Swaps in a minibinder against the MEL-26 MATH domain

A phenylalanine on one of the target's strands lay at the heart of the site, touched by two helices of a 65-residue minibinder. The target was the MATH domain of maternal effect lethal 26 from Caenorhabditis elegans. All structures and binding outcomes here were computed, and none was measured in an experiment.

Target sequence: KVQHTWTVKNFSHCYQEYLENFVYLQRGDEQLTWSIKIYPKGNGENNKDFVFLCLNRVINNNVKAGKIGFKSQFKLRTAENKDIEMRIHPNPSHSDYVSYIKRDVLFPQIMPRDMIIVNVEI

Starting binder: SEEEEDEEGLSSSARLMYMQLRALENIEDPEDQEELYEILADMVSENPSASRSLRRRLRRFRRRQ

Predicted complex (target, then binder):
């Protein structure tokens, strides 16, 4: 089991299409890797009013993982450590998560600190 | 093995769309399902990264409903 915390500051000023952070878990001789991605301005003009967060497994070069049966979850919190509710849709067979929240719902909760905290447990 | 999620060369935009499609296929609640479907459909309709395969799977999903 691994716990990971990713603090994203100045969230409203992100200029990238997405932000990415990685979570690593050592299992025997293998290192398992998950990607956390945040799309702060959606994924296109018709959904730019959404923030998307994704968790997915990454296969590293020269590393083979056995069957993937990990349970994972994540939480999004404010700088004051209050939970932010998102719509979350897990894919248990792949240990993947896709989640989203409207910017108009998210931003009032995180201002004026303009910071989100992502907690992942695997 | 999951071929689309592990393929090299996919843009981050395309990966998000495939992940959303897989999630959509696992949703049981009709209102949640419709919500994600509309988000994904809008995303696919305007995004040049959307493959013909992804578009076809999305249409097939809707017809099953």
């Amino acid at each position: 089991k691994v716990q990971h915390t990713w603090t994203v500051k100045n969230f409203s000023h992100c200029y990238q299409e997405y932000l990415e952070n990685f979570v690593y878990l050592q299992r025997g001789d293998e290192q398992l890797t998950w990607s956390i991605k945040i799309y702060p301005k959606g994924n296109g003009e018709n959904n730019k009013d959404f923030v998307f967060l994704c968790l997915n497994r990454v296969i590293n070069n020269n590393v083979k993982a056995g069957k993937i049966g990990f349970k994972s979850q994540f939480k999004l919190r404010t700088a004051e450590n209050k939970d932010i509710e998102m719509r979350i849709h897990p894919n248990p067979s792949h240990s993947d998560y896709v989640s989203y929240i409207k910017r108009d719902v998210l931003f009032p909760q995180i201002m004026p600190r303009d910071m989100i905290i992502v907690n992942v447990e695997i | 093995s999951e071929e689309e999620e592990d393929e090299e060369g996919l843009s981050s935009s395309a990966r998000l769309m495939y992940m959303q499609l897989r999630a959509l296929e696992n949703i049981e609640d009709p209102e949640d399902q419709e919500e994600l479907y509309e988000i994904l459909a809008d995303m696919v309709s305007e995004n040049p990264s959307a493959s013909r395969s992804l578009r076809r799977r999305l249409r097939r999903f809707r017809r099953r409903q």

That phenylalanine, target Phe52, met Leu16 from the binder's first helix and Ile39 and Met43 from its second. Binder Asp32 and Glu35 formed salt bridges with target Arg87, while binder Glu46 held the backbone of the target loop running from Asn43 to Asn47.

Candidate 1 combined S12W, L36V and I39L. Once these swaps were made, the predicted interaction was severely undermined. Binder Ser12 had rested against target Tyr18 and Tyr39, Leu36 against target His89, and Ile39 against target Phe50, Phe52 and Tyr100. No reliable pose remained. Tryptophan may have been too bulky for the serine's place, though its effect was not isolated.

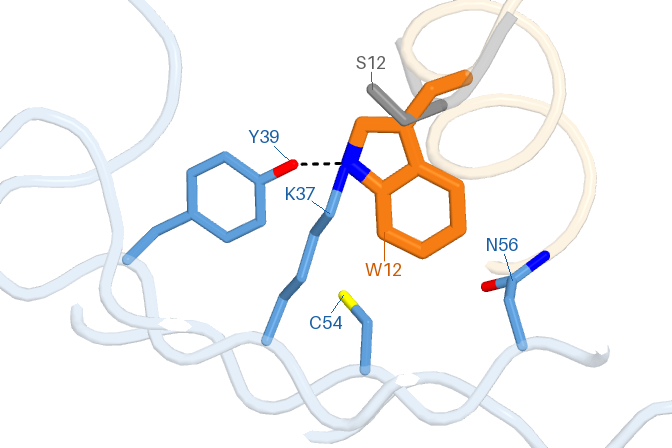
S12W near target Lys37, Tyr39, Cys54 and Asn56, with the old binder laid onto the new pose (old side chain gray, new one orange, target residues blue). In every panel, a dashed line is a polar contact in that particular model; the text goes by what most predictions agree on, which may be fewer bonds.

Candidate 2 carried S12M, S13H and E46R, and there was reason to expect weaker binding. In the first helix, Met12 gave up hydrogen bonds to target Glu17 and Tyr39, and His13 those to target Asn43. In the second, Arg46 held target Asn46 but let go of Gly44 and Glu45. Any of these losses could have contributed.

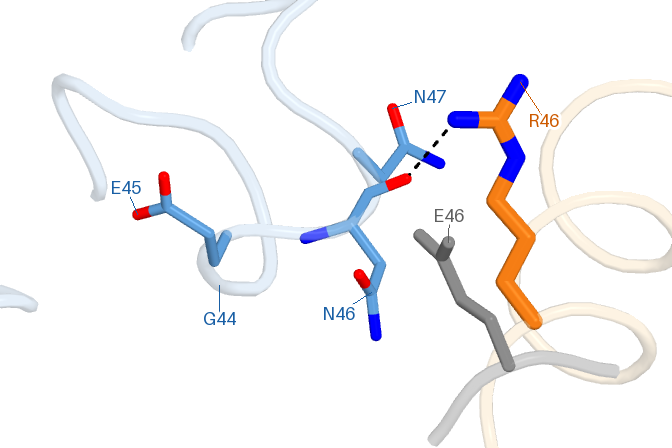
E46R beside target Gly44, Glu45, Asn46 and Asn47.

The comment attached to candidate 3, E7F, was that it seemed to help predicted binding slightly. Glu7, in a binder loop, had no lasting partner, whereas phenylalanine lay against target Asn56 and probably buried a little more surface. E7F was carried forward in the new running best.

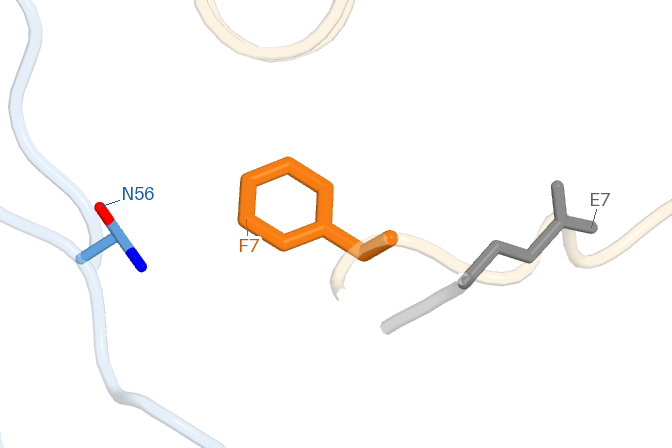
E7F with target Asn56.

With S12A, Q20L and M43I made in candidate 4, the modelled interaction stayed about as in the running best. Binder Leu20 settled on target Phe52 and Val98, which glutamine had only grazed, and binder Ile43 kept the methionine's partners. Ala12 retained the backbone hydrogen bond to target Tyr39 but had no hydroxyl for target Glu17, and binder Phe7 left target Asn56. Gains and losses may have cancelled, and the swaps were not kept.

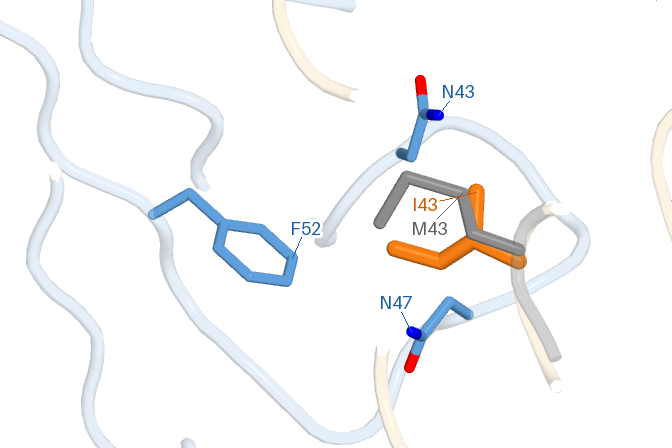
M43I among target Asn43, Asn47 and Phe52.

Candidate 5, with S12R, Q20Y and S45R, was expected to bind far more weakly. Binder Arg12 formed a salt bridge with target Glu17 but lost the serine's hold on target Tyr39. Tyr20 reached target Phe52, Val98 and the Ser99 backbone, while Arg45 found no partner where serine had brushed target Asn46. The new contacts did not compensate, perhaps because a long side chain again occupied binder position 12.

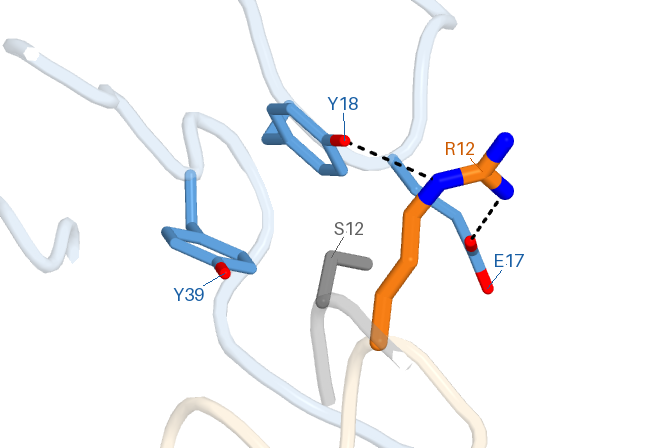
S12R with target Glu17, Tyr18 and Tyr39.

The comment on candidate 6, L16R with M17S and D32L, was that it seemed to hurt predicted binding badly. Binder Leu16 had nestled among target Tyr39, Asn43 and Phe52, Met17 had only skimmed that asparagine, and Asp32 had paired with target Arg87. The binder could no longer be placed with confidence. Burying a charge and removing a salt bridge were both plausible causes.

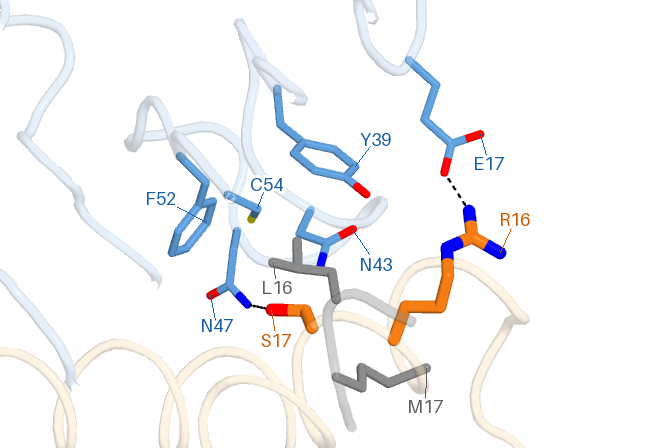
L16R and M17S with target Glu17, Tyr39, Asn43, Asn47, Phe52 and Cys54.

Once E8S, D32E and D42N were made in candidate 7, the computed interaction was roughly preserved. Binder Glu32 maintained the salt bridge to target Arg87, suggesting that either acid could serve. Asn42 kept a backbone hydrogen bond to target Asn46, and Ser8 lost only a glancing touch on target Val58 and Ile59. The running best was unchanged.

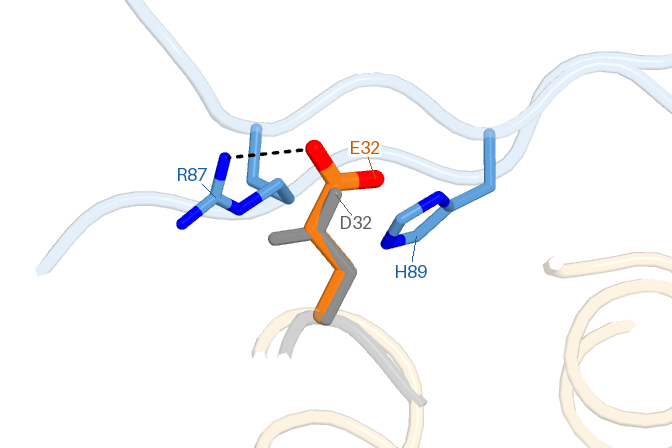
D32E beside target Arg87 and His89.

There was reason to expect that I27Q, candidate 8, made binding neither stronger nor weaker. This residue, in the loop between the binder's helices, went from lying against target His89 to hydrogen bonding with it. Histidine offers both a flat ring and polar nitrogens, which may explain why either partner sufficed. The swap was set aside.

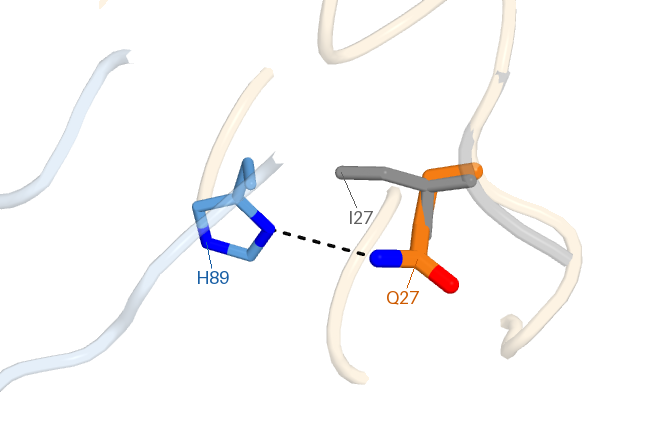
I27Q with target His89.

Candidate 9, A23T, drew the comment that it seemed to hurt modelled binding. In the first helix, alanine had been just within reach of target His89, and threonine only brushed target Ile88, Pro90, Tyr97 and Val98. Nearby, binder Arg22 lost target His94, and binder Asn26 traded target Asn91 for His94. A beta-branched residue may have sat poorly in this helix, but the contacts gave no clear explanation.

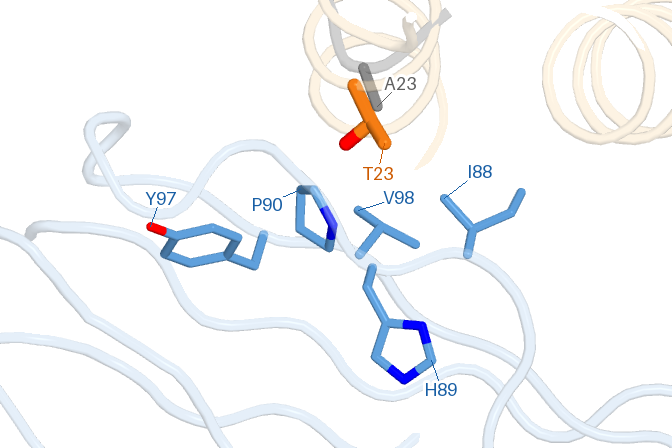
A23T near target Ile88, His89, Pro90, Tyr97 and Val98.

After R22Y was made in candidate 10, the predicted interaction remained about level with the running best. Arg22 in the first helix had touched target His94 and formed a salt bridge with target Asp96, whereas tyrosine scarcely reached target Asn91 and His94. That bridge appeared dispensable, although new hydrogen bonds elsewhere may have offset its loss. Arginine stayed.

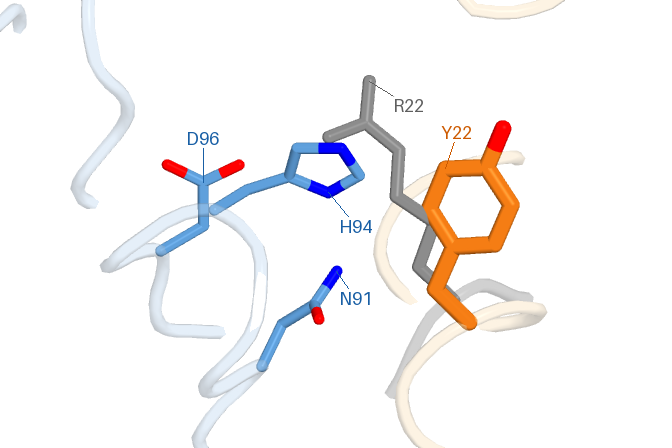
R22Y with target Asn91, His94 and Asp96.

Candidate 11 was E35I alone, and there was reason to expect much weaker binding. From the second helix, Glu35 had formed a salt bridge with target Arg87 while leaning on target Tyr100 and hydrogen bonding to it. Isoleucine could supply neither polar interaction, and no dependable pose emerged. As the only swap, it pointed to this glutamate as an anchor.

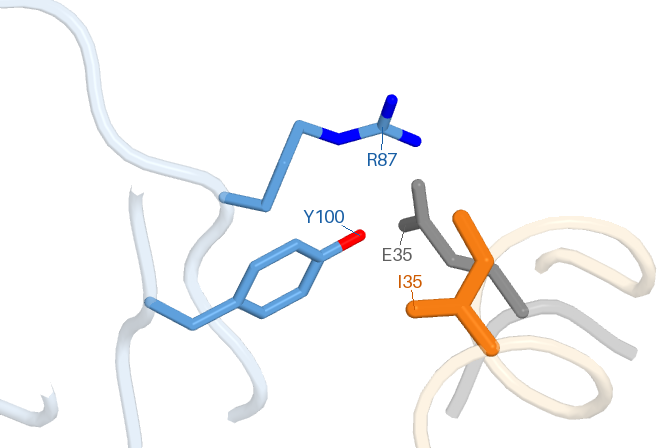
E35I with target Arg87 and Tyr100.

The comment attached to E8F, S12V and N26I, candidate 12, was that they seemed to hurt computed binding greatly. Binder Glu8 had been marginal at the interface, but Ser12 had hydrogen bonded to target Glu17 and Tyr39, and Asn26 to target Asn91. The new pose was too uncertain to read. Even valine may have crowded position 12, though the other swaps could have shared the blame.

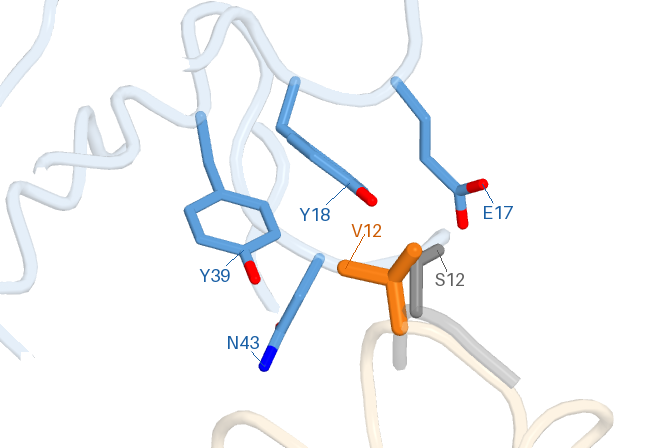
S12V near target Glu17, Tyr18, Tyr39 and Asn43, with the old binder laid onto the new pose.

Once candidate 13 received E8A, I39L and D42N, the predicted interaction was undermined. Binder Leu39 met the same target aromatics as isoleucine, Asn42 touched target Asn46 without the earlier backbone hydrogen bond, and Ala8 had no stable contact. Binder Ser12 also loosened from target Glu17 and Tyr39. Since D42N had been tolerated in candidate 7, a poorer fit of leucine was a reasonable but unproven suspect.

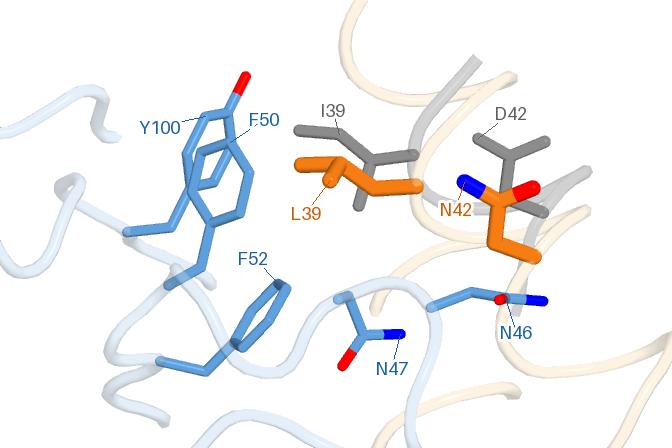
I39L and D42N with target Asn46, Asn47, Phe50, Phe52 and Tyr100.

Candidate 14 brought N26Y, I39W and E46R, which were expected to weaken binding sharply. The old binder residues had engaged target Asn91, the aromatic patch around target Phe52, and the target loop at Gly44 to Asn46, respectively. No trustworthy placement was found afterwards. Tryptophan may have overfilled the patch, and arginine would be a poor substitute for a carboxylate accepting backbone hydrogen bonds.

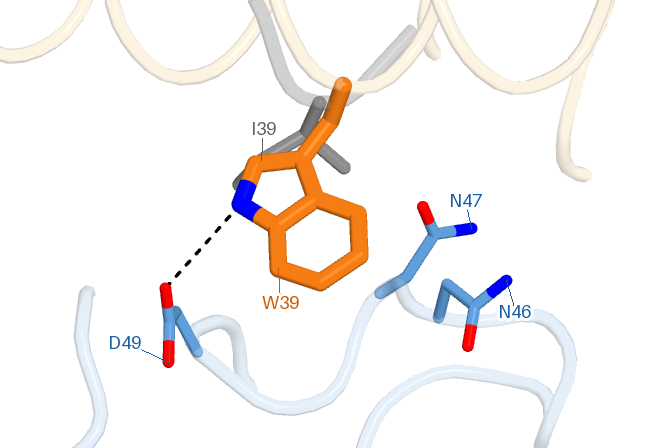
I39W near target Asn46, Asn47 and Asp49, with the old binder laid onto the new pose.

For candidate 15, with S12A, R15Q and N47H, the comment was that the swaps seemed to help predicted binding. Binder Arg15 had held its positive charge close to target Lys37, and glutamine replaced that likely repulsion with a hydrogen bond. In the loop after the second helix, His47 lay against target Asn43 and bonded to its backbone, where the binder's asparagine had been unengaged. Ala12 still fitted against target Tyr18 and Tyr39 and also touched Lys37. The credit could not be divided, and all three swaps entered the running best.

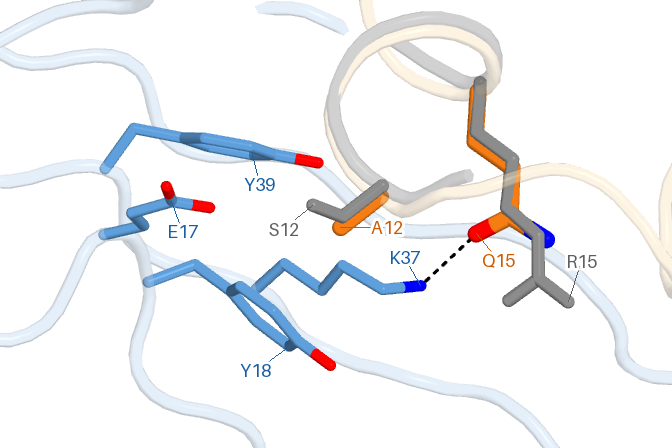
S12A and R15Q with target Glu17, Tyr18, Lys37 and Tyr39.

Once E8A, Q20L and D32E were made in candidate 16, the modelled interaction was slightly strengthened. Binder Leu20 again turned a faint touch on target Phe52 and Val98 into hydrophobic packing, and Glu32 kept the bridge to target Arg87. Ala8 surrendered the contacts that glutamate had by then made with target Val58 and Ile59, and binder Arg22 lost its bridge to target Asp96. The added packing may have narrowly outweighed these losses. All three swaps were carried forward.

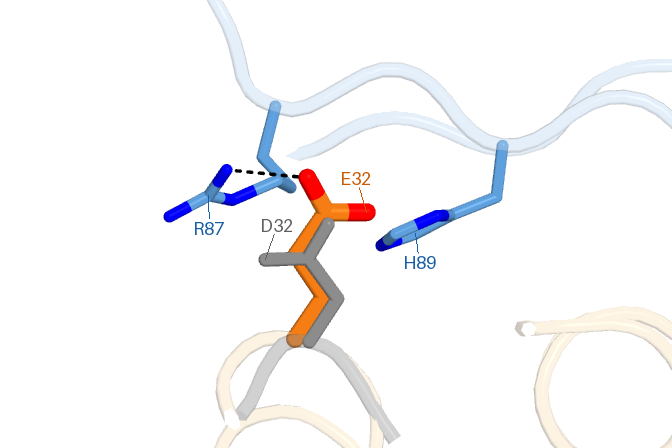
D32E with target Arg87 and His89.

Candidate 17 combined N26I, D42H and H47N, and there was reason to expect weaker binding. Binder Ile26 touched target Asn91 as well as Pro92, and His42 hydrogen bonded to target Asn46 and Asn47. However, the restored binder Asn47 hardly reached target Asn43, and binder Ser45 and Glu46 lost contacts along the same target loop. A looser grip there was a plausible cause, and the swaps were dropped.

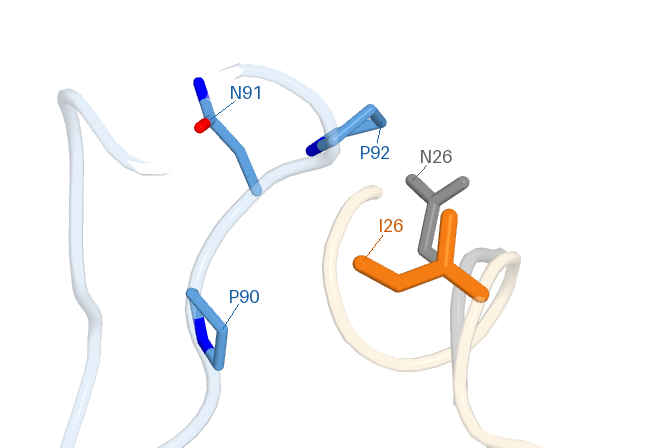
N26I beside target Pro90, Asn91 and Pro92.

The best design overall was candidate 16, carrying E7F, E8A, S12A, R15Q, Q20L, D32E and N47H. It was predicted to bind far better than the start, with a confidently modelled interface.

Final binder: SEEEEDFAGLSASAQLMYMLLRALENIEDPEEQEELYEILADMVSEHPSASRSLRRRLRRFRRRQ

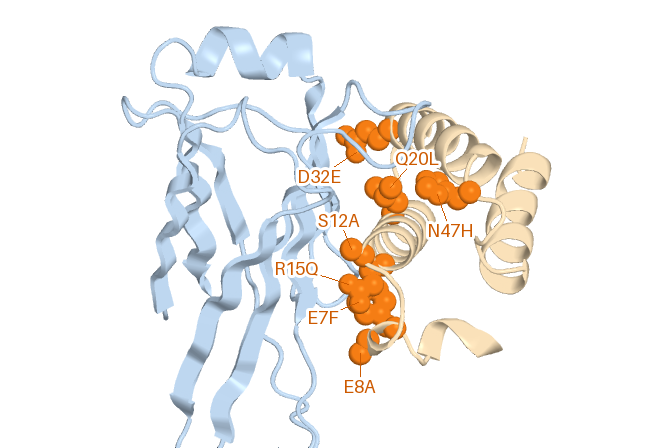
The whole final complex, with the target pale blue, the binder pale orange and side chains that differ from the start as orange spheres.

The predictions favored a hydrophobic core of binder Leu16, Leu20, Ile39 and Met43 over target Phe52 and its neighbors. Beside it they favored acids facing target Arg87: glutamate at binder position 35, which also engaged target Tyr100, and either acid at 32. They preferred serine or alanine at binder position 12 and a neutral glutamine at 15, opposite target Lys37. The target loop beginning at Asn43 suited hydrogen bonding partners, supplied by binder Ser13, Glu46 and His47. Binder Phe7 added a little, while positions 22 and 27 tolerated the swaps tried.

The clearest things to avoid in the binder, each tested alone, were isoleucine in place of Glu35 and threonine in place of Ala23. On the less certain evidence of combined swaps, the predictions also disfavored side chains larger than serine at 12, arginine at 16 or 46, and leucine or tryptophan at 39.